# Designing a minibinder against YceI

This site on the polyisoprenoid-binding protein YceI from Bacteroidota poses a mixed chemical problem. A tryptophan and a leucine sit on a helix among arginines and a histidine, with lysines in the adjoining loop, so a binder has to cover nonpolar surface while accommodating the positive charge around it.

Target sequence: MKLSLLPFIFLLSFGCYAQQITINEELTKIYFTFIDQDVEGELSGFKFTGAIDLNTIATAIFSGSVTTESLDTHNWLRSRHLRSKKYFAAKEHPRLYFKSKTITKTTAGFRVSGELTIKGITQNCIWNFTIQENNLSGTTSINTHDYNIKVYDEKARNEVSIKMILPYTK

Starting minibinder, 68 residues: MTAKEALEIIEAVENEDPKTRAKVALELYKEVTGQSEIDSDFLDEIDNDEEIIDFLDEIIESLEKLAQ

This is the structural model for those sequences.
């Protein structure tokens, strides 16, 4: 009786956990564009702290962060200006954080609804991901005015599109 | 104005304190590069001379590249 129960429990345990992917933090790319000004840049220092099983995506946890100091618009002065206390405040807020709340399967991949924290301010943020052979490609849009980062006084001019490419292995 | 003209003016203030030199250099750099929308208030956030001098050196290096 003990032996027959142990094999059954063992098989169930393995069947539930076999499908997680591993995100390659070092090869992850995060690009952004300040849309109105067509100013492009990137962020790095990515750390992934979640768990993703592509076969049960609704149970996944997408949690991660990037270093604020890594903000790079390919113009050294503009980047230094954006990292200052008035804007992204890299010294006071050394990392940007995201934590998922709800993940929903879609036809092309999945949608991640969660909380993005910039400059110590937390806002709802929705990512749309597609699944490709060896990477997850996500897009979102934010407005930096909502994080008290007012590059321009007019709110509409502070819209930023973000693209994330997460290489993975099964 | 040209990057060469900006460098000459920065040289002319070499005896000023580091933050004054950095503010002058920044305004000249903005004029040369057309980045007038970048305010200089962030320099007031820098609280040590080593960081100000590093910033000033970065401006000078950038202007030297533009002058070539």
């Amino acid at each position: 009786m003990k032996l027959s129960l142990l094999p059954f429990i063992f098989l169930l345990s393995f069947g539930c956990y076999a499908q997680q992917i591993t995100i390659n933090e070092e090869l992850t790319k995060i690009y952004f564009t300040f849309i109105d000004q067509d100013v492009e840049g990137e962020l790095s220092g990515f750390k992934f702290t979640g768990a993703i099983d592509l076969n049960t995506i609704a149970t996944a946890i997408f949690s991660g962060s990037v270093t604020t100091e890594s903000l790079d618009t390919h113009n050294w002065l503009r980047s230094r200006h954006l990292r200052s206390k008035k804007y992204f405040a890299a010294k006071e807020h050394p990392r940007l954080y995201f934590k998922s709340k709800t993940i929903t399967k879609t036809t092309a991949g999945f949608r991640v609804s969660g909380e993005l924290t910039i400059k110590g301010i937390t806002q709802n943020c929705i990512w749309n991901f597609t699944i490709q052979e060896n990477n997850l490609s996500g897009t979102t849009s934010i407005n930096t005015h909502d994080y008290n980062i007012k590059v321009y006084d007019e709110k509409a001019r502070n819209e930023v599109s973000i693209k994330m490419i997460l290489p993975y292995t099964k | 104005m040209t990057a060469k003209e900006a460098l000459e003016i920065i040289e002319a203030v070499e005896n000023e304190d580091p933050k004054t030199r950095a503010k002058v250099a920044l305004e000249l750099y903005k004029e040369v590069t057309g980045q007038s929308e970048i305010d200089s208030d962030f320099l007031d956030e820098i609280d040590n001379d080593e960081e100000i001098i590093d910033f000033l050196d970065e401006i000078i290096e950038s202007l030297e590249k533009l002058a070539q």

All structures and changes in binding described here come from computer modelling, and none is measured. Each variant is made from, and compared with, the best design so far, called the current lead. Mutations are always in the binder.

1. E51→Y replaces an acid in helix 4 of the starting design, which has no reliable placement on the target and so no contacts to assign. The variant ranks lower and is dropped. Its placement is also uncertain, leaving no structural explanation.

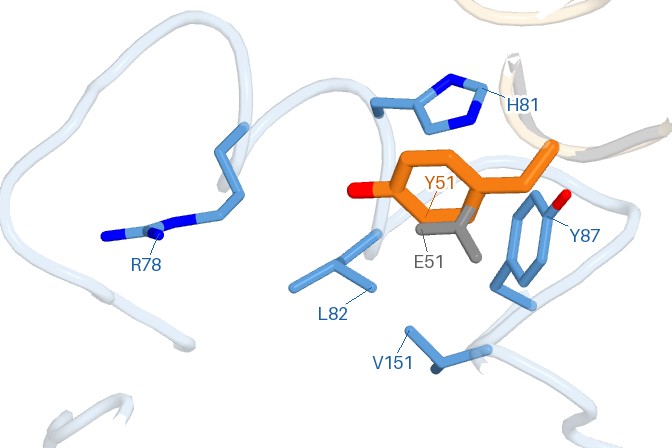
E51→Y, with the old binder overlaid on the new pose near target R78, H81, L82, Y87 and V151 (old side chain gray, new one orange, target residues blue). Each close-up shows one of several predicted models, with close polar atoms joined by dashes; some don't hold up in repeat predictions, and the text doesn't count them.

2. E58→R reverses a charge in helix 4, again with no earlier contacts to go on. The mutation is predicted to be advantageous, and this variant becomes the current lead. The binder now adopts a defined pose, with R58 against target W76. Arginine may suit this spot because its flat, positive end can lie against an aromatic ring.

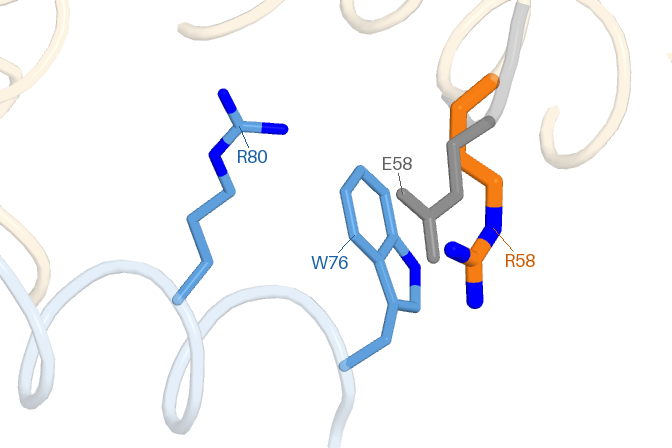
E58→R beside target W76 and R80.

3. L26→H puts a polar ring in helix 2, where the leucine rests against target L77. The variant ranks far lower and is discarded. The model can no longer place the binder with confidence, possibly because histidine is a poor partner for that hydrocarbon side chain.

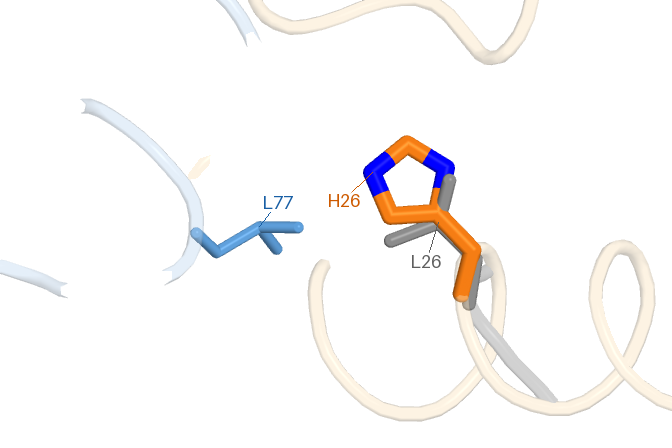
L26→H beside target L77.

4. I46→V shortens a loop residue that only grazes target R80. The change is predicted to be tolerated, with no clear gain, so the current lead keeps I46. Valine grazes R80 too, while binder F42 loses contact with target S84. Neither that contact nor the extra carbon seems to matter much.

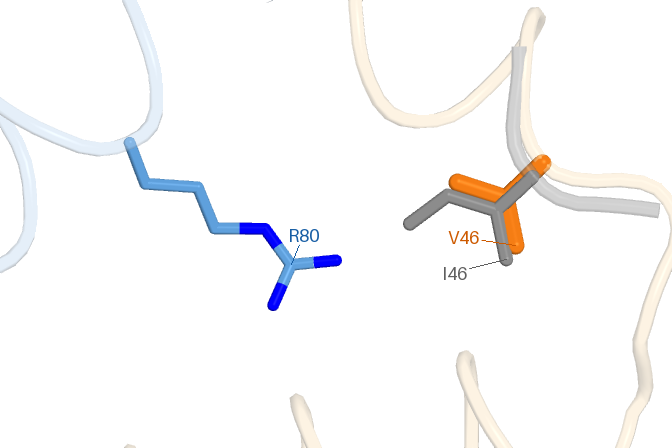
I46→V near target R80.

5. L26→V sets a smaller, branched side chain in place of the leucine touching target L77. The modelled interaction gets weaker, and L26 stays. Valine still reaches L77, and binder E37 gains a salt bridge to target R78, a backbone hydrogen bond to H81 and contact with Y152. Binder E51, however, loses its salt bridge to target R80. The shorter side chain may shift the binder into a less favorable fit despite the added contacts.

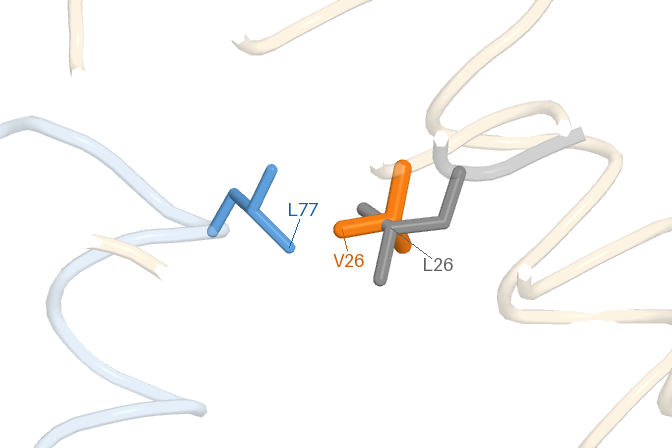
L26→V beside target L77.

6. I59→V trims a helix 4 residue that lies against target W76. This variant is predicted to bind better and takes over as the current lead. V59 keeps the contact, and binder S62 gains a hydrogen bond to W76. Binder D39 loses a backbone hydrogen bond to target H81, and binder F55 leaves target R80. A smaller side chain plausibly lets the tryptophan settle more comfortably against helix 4.

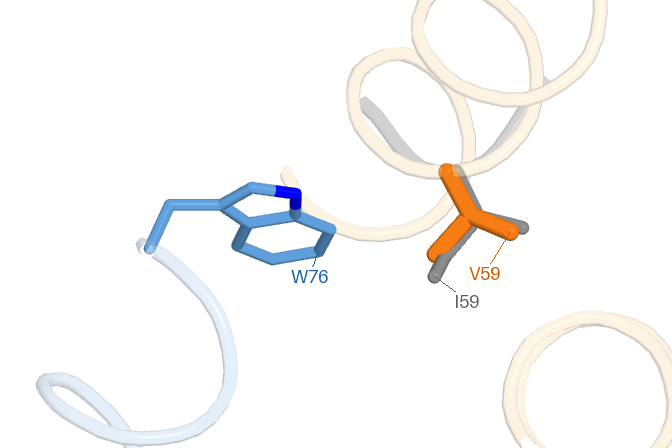
I59→V beside target W76.

7. Y29→F removes the hydroxyl from a helix 2 tyrosine that hydrogen-bonds to target W76 and touches both W76 and L77. The ranking is essentially unchanged, and Y29 is retained. Phenylalanine covers the same residues without the hydrogen bond, and binder D39 gains packing against target Y87. The ring therefore appears more important than its hydroxyl.

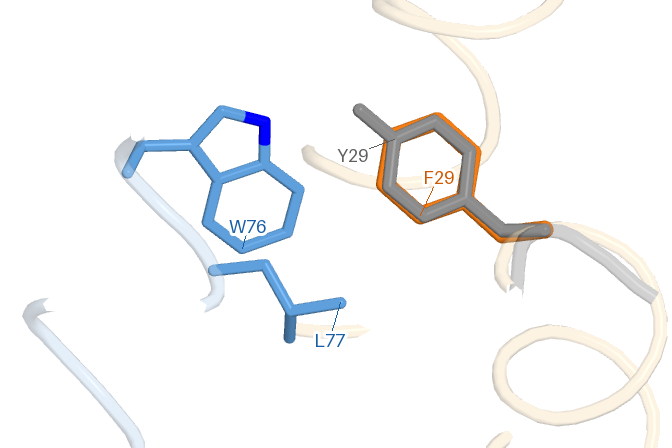
Y29→F with target W76 and L77.

8. I46→Q introduces an amide at the loop position that brushes target R80. It is predicted to be severely damaging and is not kept. No dependable pose remains. Such a marginal contact hardly explains the loss, but since valine is tolerated, a nonpolar residue here may support the binder's own fold.

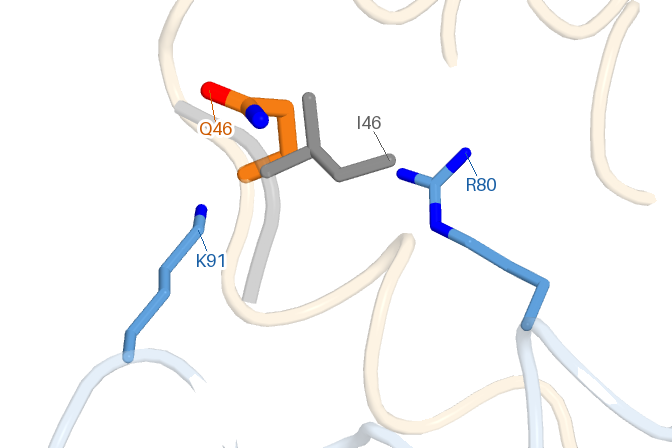
I46→Q, with the variant overlaid on the earlier design's pose near target R80 and K91.

9. D39→W replaces a loop aspartate that hydrogen-bonds to target H81 and Y87 and forms a salt bridge with K86. The variant is predicted to bind far worse, so D39 remains. The binder's position becomes uncertain. A bulky, neutral indole probably cannot stand in for a small carboxylate among these polar partners.

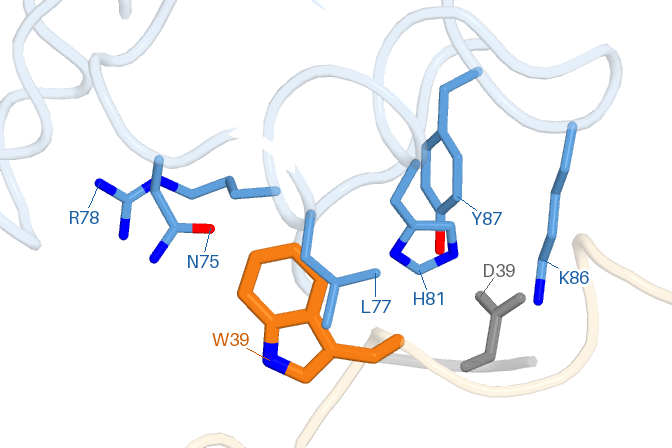
D39→W among target N75, L77, R78, H81, K86 and Y87.

10. D57→N neutralizes a helix 4 residue with no persistent target contact. The variant ranks higher and is carried forward as the current lead. N57 has no regular partner on the target either, so contacts do not explain the gain. Removing a charge might ease repulsion within this very acidic helix.

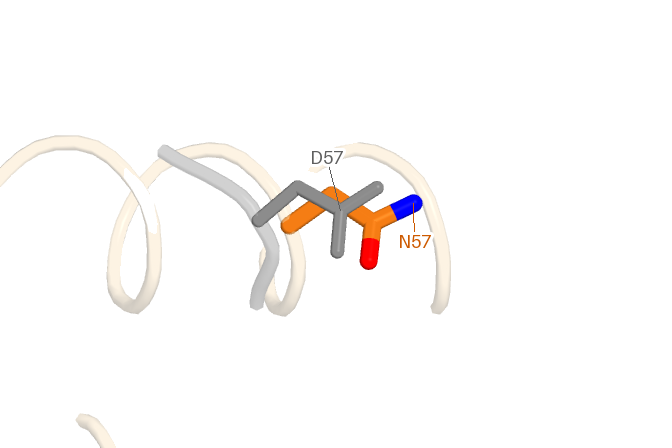
D57→N, with no target residue close enough to be drawn.

11. D41→I exchanges a helix 3 aspartate, salt-bridged to target K86, for a hydrophobic residue. The modelled interaction weakens, and the mutation is set aside. Isoleucine makes only glancing contact with K86, and loss of the charge pair is the likely cost.

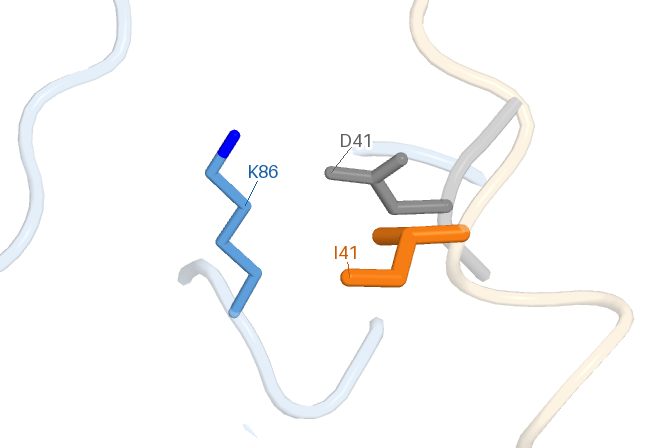
D41→I beside target K86.

12. F55→W enlarges a helix 4 ring that sits against target W76 and L77. Predicted binding is worse, and the current lead stands. W55 touches W76 and R80 but not L77, which binder K30 now contacts. The binder also loses the packing of F42 against target H81, the salt bridge from E51 to target R80 and the hydrogen bond from S62 to target W76. The larger ring seems to disturb the surrounding fit.

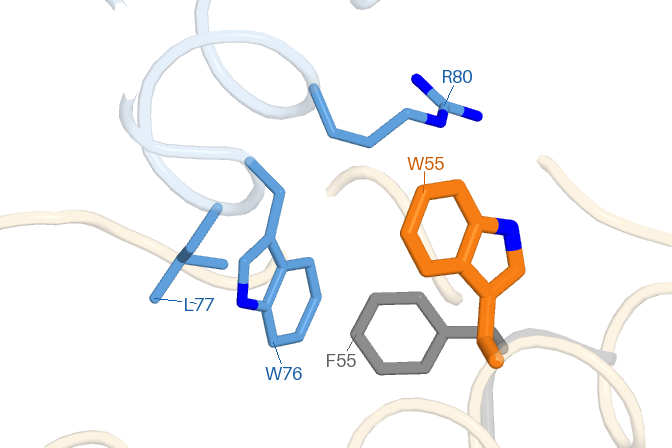
F55→W with target W76, L77 and R80.

13. I52→Y places an aromatic side chain at a helix 4 position that makes no lasting contact with the target. The modelled interaction gets stronger, making this the current lead. Y52 does not steadily engage the target either. An effect on the binder's own packing is possible, but the contacts offer no explanation.

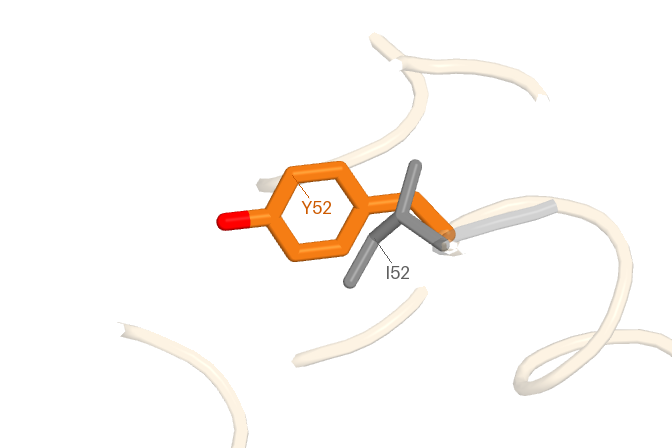
I52→Y, with no target residue within drawing distance.

14. R58→E restores the starting glutamate where arginine lies against target W76. The reversal is predicted to be damaging, so R58 is kept. Glutamate still touches W76, and binder Q35 gains contact with target L77. Contact alone appears insufficient, which fits the idea that the indole prefers a positive neighbor here, even within a basic site.

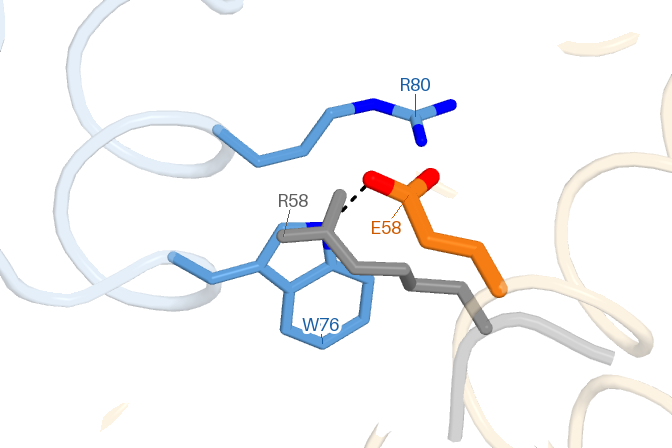
R58→E beside target W76 and R80.

15. I38→F brings a ring into a loop position nestled against target L77, R78 and H81. The variant ranks lower and is not adopted. Phenylalanine keeps those partners and binder K30 gains contact with L77, but binder D39 loses its hydrogen bond to H81. The added bulk may nudge the neighboring aspartate out of position.

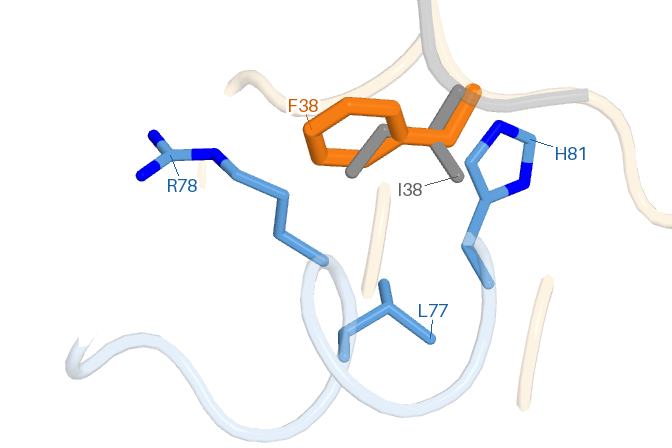
I38→F with target L77, R78 and H81.

16. F55→L substitutes a smaller aliphatic side chain for the ring touching target W76 and L77. Predicted binding stays about level, and the current lead keeps F55. Leucine contacts only W76, and binder F42 loses target H81. Meanwhile binder K30 and Q35 reach target L77, and binder D41 presses against target K86. These gains may compensate for the smaller side chain.

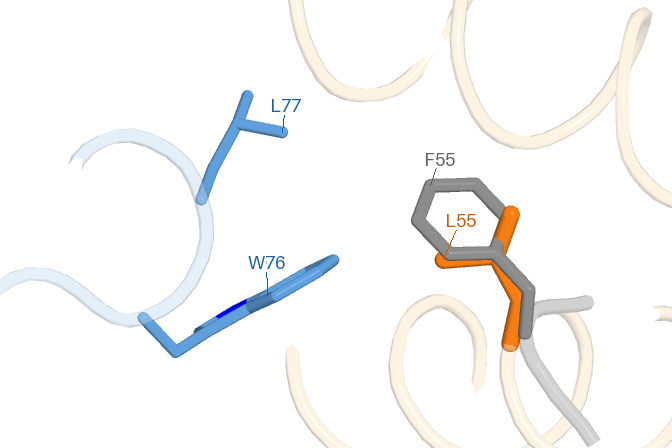
F55→L with target W76 and L77.

17. V59→W puts an indole in place of the helix 4 valine next to target W76. The variant ranks far lower and is rejected. The model finds no convincing pose for it. Given that valine also outranks isoleucine, a large residue here probably takes up the room that W76 needs.

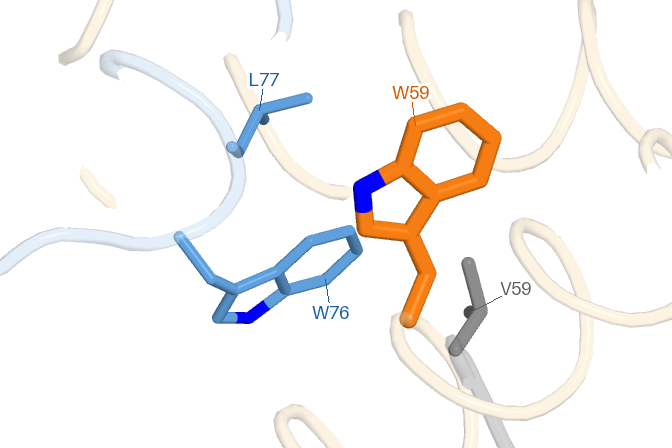
V59→W with target W76 and L77.

The best design overall is variant 13, which carries I52→Y/D57→N/E58→R/I59→V. It ranks far higher than the start and has a confidently predicted interface.

Final sequence: MTAKEALEIIEAVENEDPKTRAKVALELYKEVTGQSEIDSDFLDEIDNDEEYIDFLNRVIESLEKLAQ

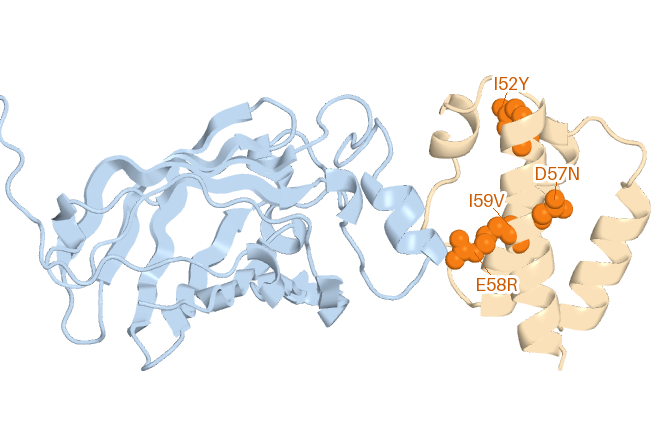
The whole final complex, with the target pale blue, the binder pale orange and the side chains of I52→Y/D57→N/E58→R/I59→V as orange spheres.

The predictions favor a closely fitted, mostly nonpolar surface around target W76 and L77. On the binder, that means leucine at 26, an aromatic ring at 29, phenylalanine or leucine at 55, arginine at 58 and a small valine at 59. Binder S62 and Q35 add hydrogen bonds to target W76 and N75, respectively. Binder I38 and F42 extend the packing to target H81, with isoleucine preferred over phenylalanine at 38.

Toward the target's lysine-bearing loop, the predictions favor acids: binder D39 for target H81, K86 and Y87, and binder D41 for K86. Binder E45 meets target S84 and K85, although no variant tests it. Outside the main contacts, the model prefers isoleucine or valine at 46, tyrosine at 52 and asparagine at 57. The changes to avoid, on these predictions, are extra bulk at 38, 55 or 59, a shorter side chain at 26, polar replacements at 26 or 46, glutamate at 58, and hydrophobic replacements for the aspartates at 39 and 41.